Side-chain requirements of a nanobody against a DUF995 protein

The surface covered by the binder was a set of strands and adjoining loops, rich in aromatic side chains, on a DUF995 domain-containing protein from Gammaproteobacteria. All structures and binding effects described here were predicted by computation, not measured.

Target sequence: MLTLNAKKSVYLTLAAAVTSAALLVSGAANANSAPSAQEISDAVSDHSYQGSMSEPNSGFNEYYAPDGTIHGKGYTGEWTTRAGEMCFAYGEGPTCYGVSLDGPSMVLRMDGEIKGSGMLIPGNTVK

Starting nanobody sequence: EVQLQASGGGFVQPGGSLRLSCAASGSTSDVGIVGWFRQAPGKEREFVSAILINFLGISYYADSVKGRFTISRDNSKNTVYLQMNSLRAEDTATYYCAPARGLRSPSSYDYWGQGTQVTVSS

Modelled complex:
């Protein structure tokens, strides 16, 4: 009787702690510290990246084609992905940046500095 | 359409420095890469340096100028600069800036404009 009640109490406590720990553990275990190469590829492929800082068409409007090419206004390049990173080559390279994804939002970082912040829009907005 | 104009050339002794400017006029929203090219008499036009104007600001250099030349931009002035240090006689050329489709590909547009002369002579 005490053993069954202790196991039920421990299990209910574990269920309550799992509920509280699921909030904490889920946050810690599943924090968006680094998306996979495939997650980044799925987010950017056949999408255009528009930056928020200056004029949208002044180089913050890039299309990432499914074949791995970049199309900008007046230039081209190549993109690839690896774990946690997106890599860009515009004739030389590649240069790789850390990626954070939040829905359609993407942030690119290098050495702890934000290098790009903007939205991924389906299709080619570069014309 | 955008117009890019190079300026700031001159005469300099070997080991000296110059800073060239590439000023944009007209619509700048269509310019994603600015390249510097040079042409010496009797030679083909050659790549010097390029900068990606977009959010990344990546810079590239021909091997012959790496460590001596620095490309930069001032977005507030719509101007790209080429700082040329440790100049050599072989750097003597007319220097041009142009929008580039890729960092080493000069074929996008035929509007190089007037260049600016750099002469390195003792």
């Amino acid at each position: 009787m005490l053993t069954l009640n202790a196991k039920k109490s421990v299990y209910l406590t574990l269920a309550a702690a799992v509920t509280s720990a699921a909030l904490l553990v889920s946050g810690a275990a599943n924090a968006n510290s680094a998306p996979s190469a495939q997650e980044i590829s799925d987010a950017v492929s056949d999408h255009s990246y528009q930056g928020s800082m200056s004029e949208p068409n002044s180089g913050f409007n890039e299309y990432y084609a499914p074949d791995g090419t970049i199309h900008g206004k007046g230039y081209t390049g190549e993109w690839t992905t690896r774990a946690g990173e997106m890599c860009f080559a515009y004739g030389e390279g590649p240069t790789c940046y850390g990626v954070s994804l939040d829905g359609p939002s993407m942030v690119l970082r290098m050495d702890g500095e934000i290098k790009g912040s903007g939205m991924l829009i389906p299709g080619n907005t570069v014309k | 359409e955008v117009q890019l104009q190079a300026s700031g050339g001159g005469f300099v002794q070997p080991g000296g420095s110059l800073r060239l400017s590439c000023a944009a006029s007209g619509s700048t929203s269509d310019v994603g890469i600015v390249g510097w090219f040079r042409q010496a008499p009797g030679k083909e036009r050659e790549f010097v340096s390029a900068i990606l104007i977009n959010f990344l600001g990546i810079s590239y250099y021909a091997d012959s100028v790496k460590g001596r030349f620095t490309i930069s931009r001032d977005n507030s002035k719509n101007t790209v600069y080429l700082q040329m240090n440790s100049l050599r006689a072989e750097d003597t050329a007319t220097y041009y800036c142009a929008p580039a489709r890729g960092l080493r590909s000069p074929s996008s547009y035929d509007y190089w404009g007037q260049g600016t002369q750099v002469t390195v002579s003792s």

Residues are numbered sequentially along each chain, without an antibody numbering scheme. At the outset, the binder's CDR1 lay near target Lys73 and Tyr75, CDR2 rested on a largely hydrophobic patch including target Phe60 and Tyr97, and CDR3 ran beside target Thr76 and Tyr90. Each round mutated the running best, initially the starting nanobody.

1. The first round combined S29D/G32H/L52M. In CDR1, Ser29 had rested on target Asn57 and Gly32 had grazed target Lys73 and Tyr75, while Leu52 of CDR2 had packed against target Tyr75 and Tyr90. Against the target, these mutations made for a worse predicted binder, and they were dropped. No reliable pose emerged, so no single mutation or contact could be blamed.

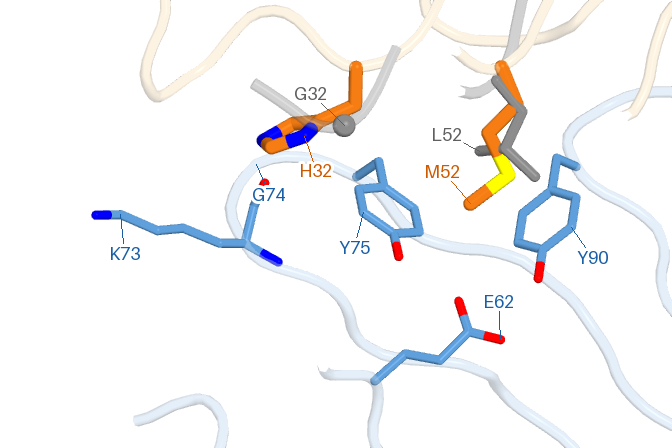
L52M and G32H near target Lys73, Tyr75 and Tyr90, with old side chains in gray, new ones in orange and target residues in blue. Throughout, dashed lines are the polar contacts of just the one model drawn; only those that persist from model to model count as bonds in the text.

2. L52V shortened the CDR2 side chain lying against target Tyr75 and Tyr90. Next to the running best, this variant was predicted to bind better, and it was carried forward. Valine retained both tyrosines, while binder Phe55 and framework Tyr60 gained contacts with target Tyr90, and binder Leu56 exchanged target Phe88 for Met53. The smaller side chain probably let its neighbours settle closer.

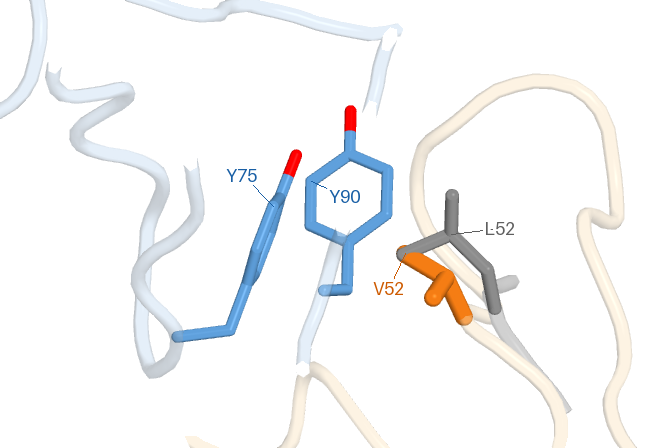
L52V beside target Tyr75 and Tyr90.

3. A100L/R101L/S108T altered CDR3, where Ala100 had brushed target Gly74, Arg101 had lightly touched target Gly74, Tyr75 and Thr76, and Ser108 had made no lasting contact. Under these mutations the modelled interface became stronger, and all were kept. Leu101 formed a backbone hydrogen bond with target Thr76, Leu100 made only glancing contacts, and Thr108 stayed clear. Leucine may have suited the aromatic surroundings better than arginine, although this round did not isolate it.

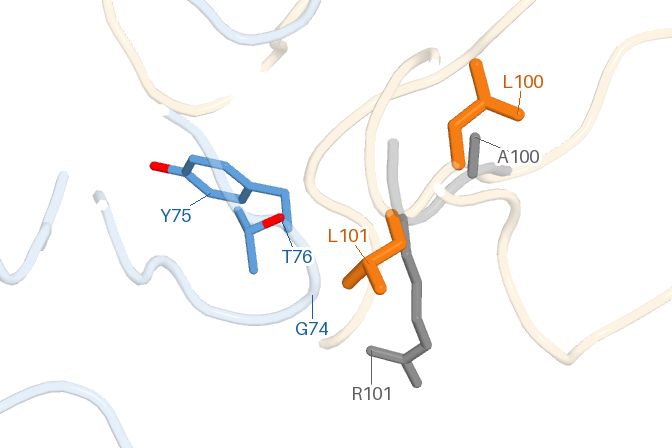
R101L and A100L beside target Gly74, Tyr75 and Thr76.

4. F55K replaced the CDR2 ring that had packed against target Tyr49, Phe60, Glu62, Phe88 and Tyr90. Given this mutation, the binder was expected to bind far worse, and Phe55 was retained. The variant had no dependable pose. Burying a charge among aromatic rings was probably costly, even with target Glu62 nearby.

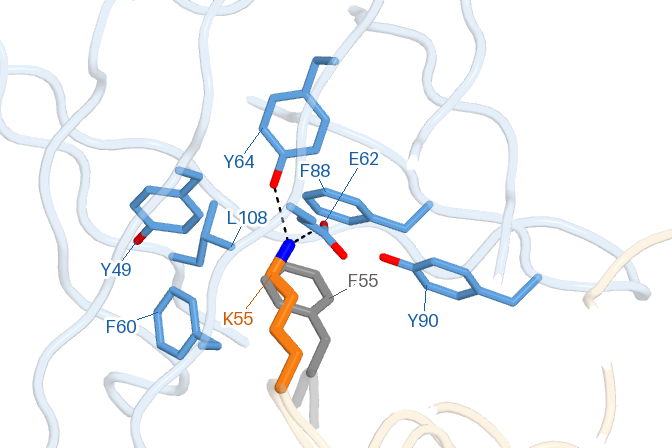
F55K among target Tyr49, Phe60, Glu62, Phe88 and Tyr90.

5. G102N added a side chain to a CDR3 position that had only skimmed target Tyr90. The model estimated that it boosted binding, and the variant became the running best. Asn102 formed a hydrogen bond with target Thr76, and binder Arg104 began to pack on target Gly91. The amide apparently reached a polar partner that glycine could not.

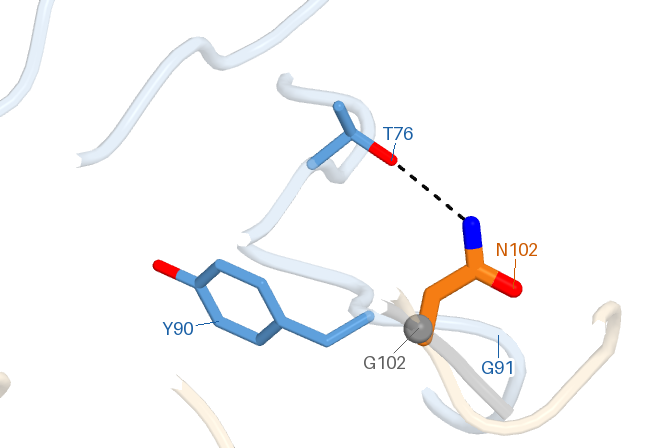
G102N near target Thr76, Tyr90 and Gly91.

6. I53V/G57H/Y109L came next. Gly57 of CDR2 had lain at the edge of target Met53, whereas Ile53 (CDR2) and Tyr109 (CDR3) had made no steady contact. On assessment, the variant outperformed the running best in predicted binding and replaced it. His57 packed on target Met53, while Val53 and Leu109 remained off the target. Binder Ile33, Asn54 and Leu56 gained target Tyr90, Tyr75 and Phe60, respectively, though Val52 lost target Tyr75. Histidine offered the most direct explanation, but indirect effects of the other mutations remained possible.

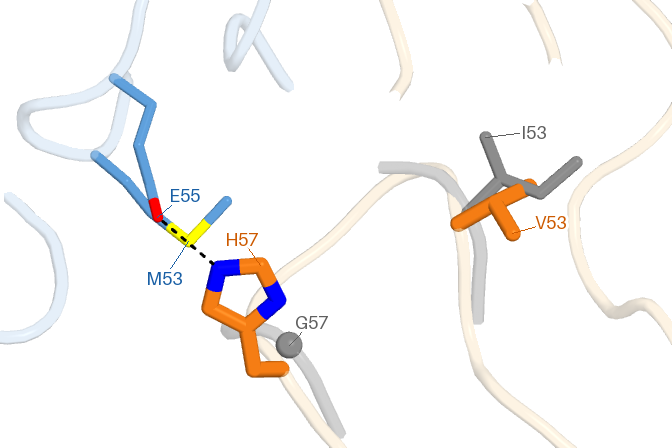
G57H and I53V with target Met53 and Glu55.

7. V31G/L100A/L101R paired a CDR1 mutation with reversions in CDR3. Val31 had grazed target Lys73, Leu100 had brushed target Gly74 and Tyr75, and Leu101 had packed on target Tyr75 and Thr76. Together they made for a much worse predicted binder and were discarded. Gly31 made no stable contact, and Ala100 touched as lightly as leucine had. Arg101 kept the backbone bond to target Thr76 but lost the packing, a plausible contributor, and binder Leu56 left target Met53 and Phe60.

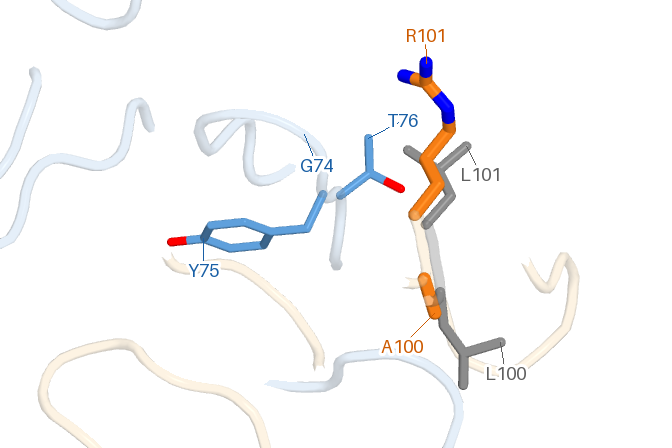
L101R and L100A beside target Gly74, Tyr75 and Thr76.

8. F55L/N102Y/L103I changed CDR2 and CDR3 together. Phe55 had sat among target Tyr49, Phe60, Glu62 and Phe88, Asn102 had bonded to target Thr76, and Leu103 had lain on target Gly91 and Glu92, its backbone bonded to target Tyr90. Next to the running best, this variant bound far worse in the model and was set aside. The pose shifted, leaving Leu55 against target Gly51 and Phe60. Ile103 kept the backbone bond, and Tyr102 packed broadly and hydrogen-bonded to target Glu78. These contacts apparently could not offset the disturbance around CDR2, though the mutations were not separated.

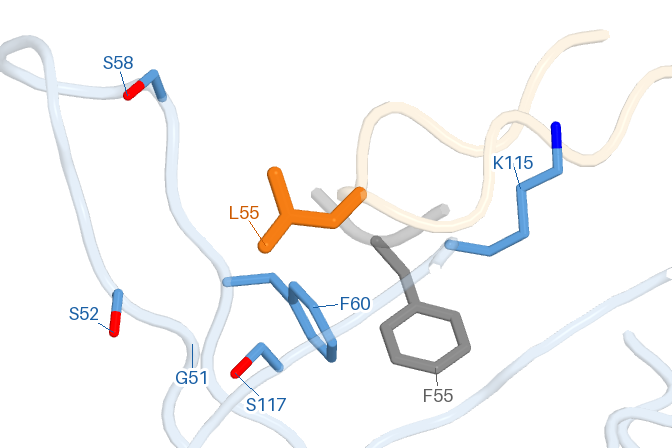
F55L with target Gly51, Phe60 and Lys115, the old binder laid onto the new pose.

9. L56P replaced the CDR2 leucine that had packed against target Met53, Phe60, Tyr97, Leu108 and Lys115. Under this mutation the computed interface became much weaker, so leucine stayed. Proline touched target Tyr90 and Tyr97, with a backbone hydrogen bond to the latter, but lost the remaining partners. Its short ring probably could not fill the site and may have constrained the loop.

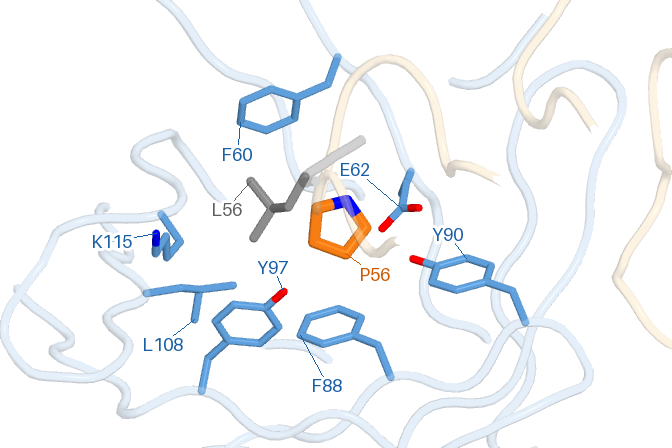
L56P near target Phe60, Tyr90, Tyr97, Leu108 and Lys115.

10. H57G/L101R/N102G restored starting residues where His57 had packed on target Met53, Leu101 on target Tyr75 and Thr76, and Asn102 had bonded to that threonine. Given these mutations, the binder was expected to bind worse, and they were not adopted. Gly57 lost contact, Arg101 held only its backbone bond, and Gly102 merely grazed the target. The removed side-chain contacts probably mattered collectively, but their shares were unresolved.

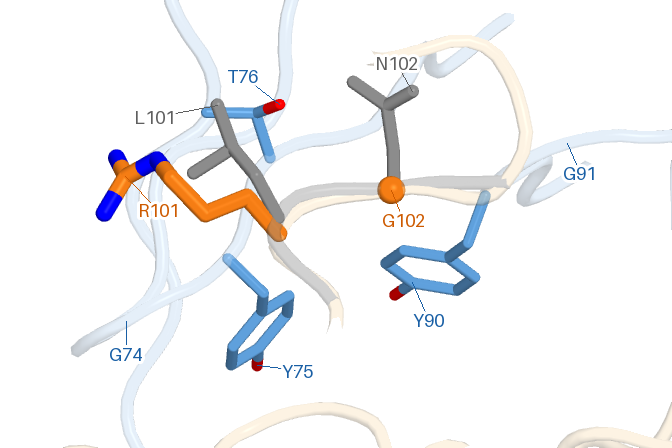
L101R and N102G near target Tyr75, Thr76 and Tyr90.

11. H57I/L101N/R104H replaced His57, which had rested on target Met53, Leu101, which had packed on target Tyr75 and Thr76, and CDR3 Arg104, which had packed and hydrogen-bonded at target Gly91. The model estimated that binding was greatly diminished, and the running best stood. His104 reproduced the arginine's contacts, whereas Ile57 only brushed target Tyr97 and Asn101 kept just the backbone bond. Lost packing at binder positions 57 and 101 was therefore the likelier cause.

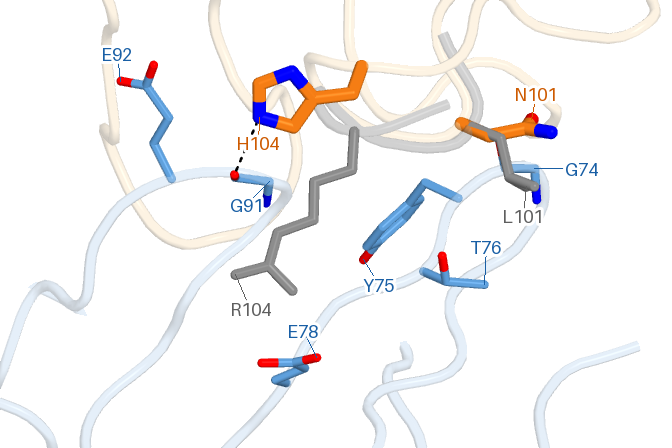
L101N and R104H near target Tyr75, Thr76, Gly91 and Glu92.

12. D30W put a large ring in place of the CDR1 aspartate that had formed a salt bridge with target Lys73. When assessed, the variant underperformed the running best in predicted binding and was dropped. Tryptophan scarcely touched target Lys73 and Gly74, so a charge pair seemed to have been surrendered for little packing.

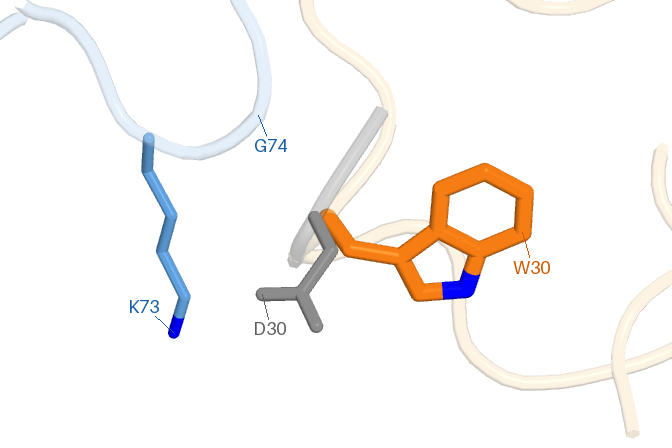
D30W beside target Lys73 and Gly74.

13. L101R/N102G/L109Y reverted CDR3 residues. Leu101 had packed on target Tyr75 and Thr76, Asn102 had bonded to that threonine, and Leu109 had made no steady contact. The combination made for a far worse predicted binder and was rejected. That packing and the side-chain bond disappeared, as did the bond from binder Arg104 to target Gly91, while Tyr109 stayed off the target. The contacts did not clearly explain why the decline exceeded that of round 10.

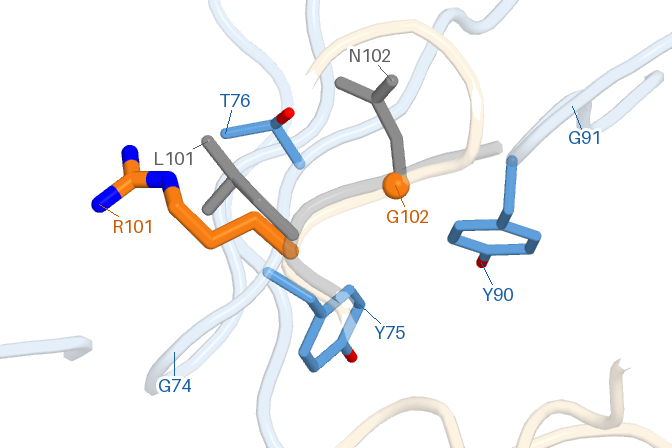
L101R and N102G beside target Gly74, Tyr75, Thr76 and Gly91.

14. F55S placed a small polar residue where the CDR2 ring had contacted target Tyr49, Phe60, Glu62 and Phe88. Next to the running best, the variant was predicted to bind worse, and it was not kept. Serine hydrogen-bonded to target Glu62 and Tyr90 and touched target Tyr75, while binder Asn54 gained hydrogen bonds of its own. These may have partly compensated for the lost aromatic packing.

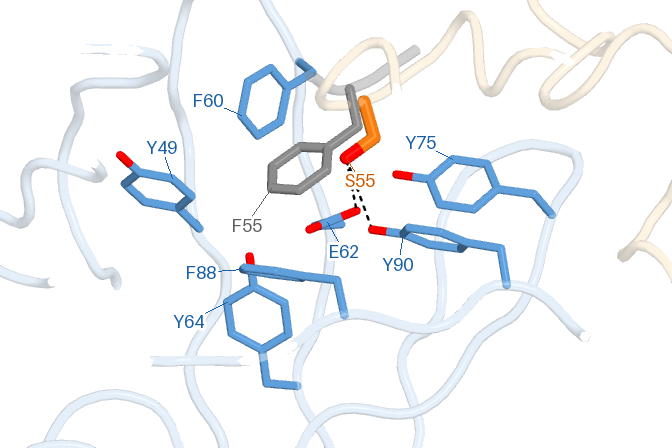
F55S among target Tyr49, Phe60, Glu62, Tyr75 and Tyr90.

15. N102T exchanged the CDR3 amide that had bonded to target Thr76 for a shorter, branched side chain. Under this mutation the modelled interface became weaker, and asparagine remained. Threonine only skimmed target Thr76 and Tyr90, and neighbouring binder Leu101 and Arg104 also lost contacts. Polarity alone seemed insufficient without suitable reach and geometry.

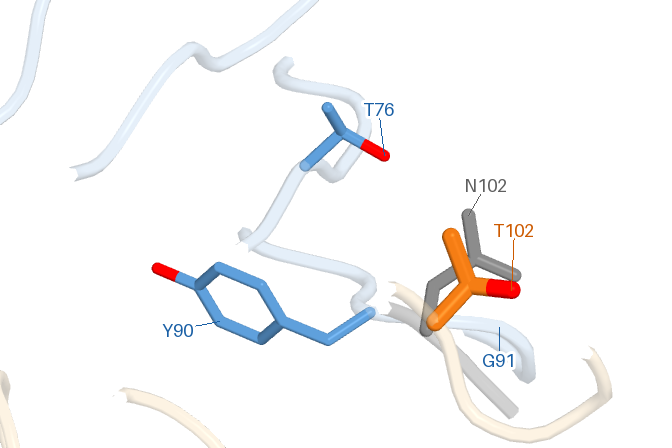
N102T near target Thr76, Tyr90 and Gly91.

16. F55D introduced an acid where phenylalanine had packed against target Tyr49, Phe60, Glu62 and Phe88. Given this mutation, the binder was expected to bind much worse, and the variant was abandoned. The pose moved, with Asp55 lying against target Gly59 and Phe60. As with lysine, the aromatic site probably accommodated a charge poorly, and target Glu62 may have added repulsion.

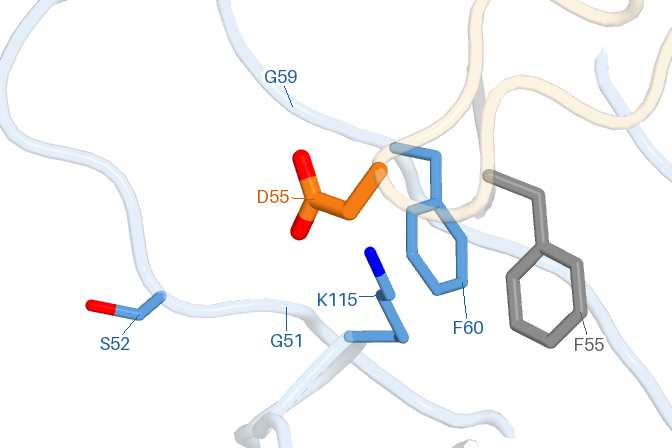
F55D with target Gly59 and Phe60, the old binder laid onto the new pose.

17. L56Y enlarged the CDR2 residue that had contacted target Met53, Phe60, Tyr97, Leu108 and Lys115. The model estimated that it sharply diminished binding, and it was not carried forward. Tyrosine retained only target Tyr97 and Leu108. Taken with proline, this suggested a site that depended on the shape of leucine and gained nothing from bulk.

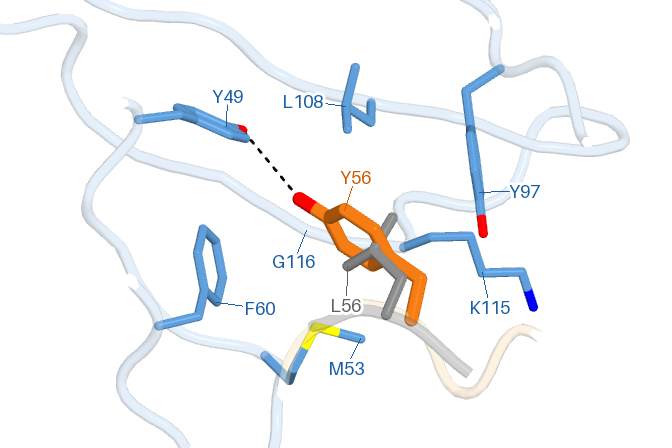
L56Y among target Met53, Phe60, Tyr97, Leu108 and Lys115.

The best design overall was that of round 6, carrying L52V/I53V/G57H/A100L/R101L/G102N/S108T/Y109L. It was predicted to bind far better than the starting nanobody, and its interface was modelled with confidence.

Final nanobody sequence: EVQLQASGGGFVQPGGSLRLSCAASGSTSDVGIVGWFRQAPGKEREFVSAIVVNFLHISYYADSVKGRFTISRDNSKNTVYLQMNSLRAEDTATYYCAPLLNLRSPSTLDYWGQGTQVTVSS

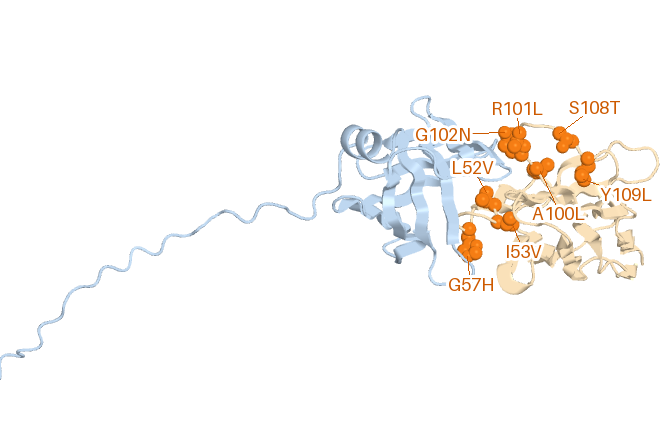
The final complex, with the target in pale blue, the binder in pale orange and side chains differing from the start as orange spheres.

The predictions favored a hydrophobic CDR2 anchor, with phenylalanine at binder position 55 against target Tyr49, Phe60 and Phe88, and leucine at 56 between target Met53, Phe60, Tyr97 and Leu108. Compact valine was preferred to leucine at 52, beside target Tyr90, a residue also contacted by the unmutated binder Ile33, Ile58 and Tyr60. Elsewhere they favored well-placed polar groups, namely aspartate at 30 for target Lys73 and asparagine at 102 for target Thr76, with CDR3 backbone bonds from positions 101 and 103 to target Thr76 and Tyr90. Leucine at 101 and histidine at 57 also appeared useful, though both were varied only in combinations. The predictions argued against charged or small polar residues at 55, proline or tyrosine at 56, tryptophan at 30, and glycine or threonine at 102.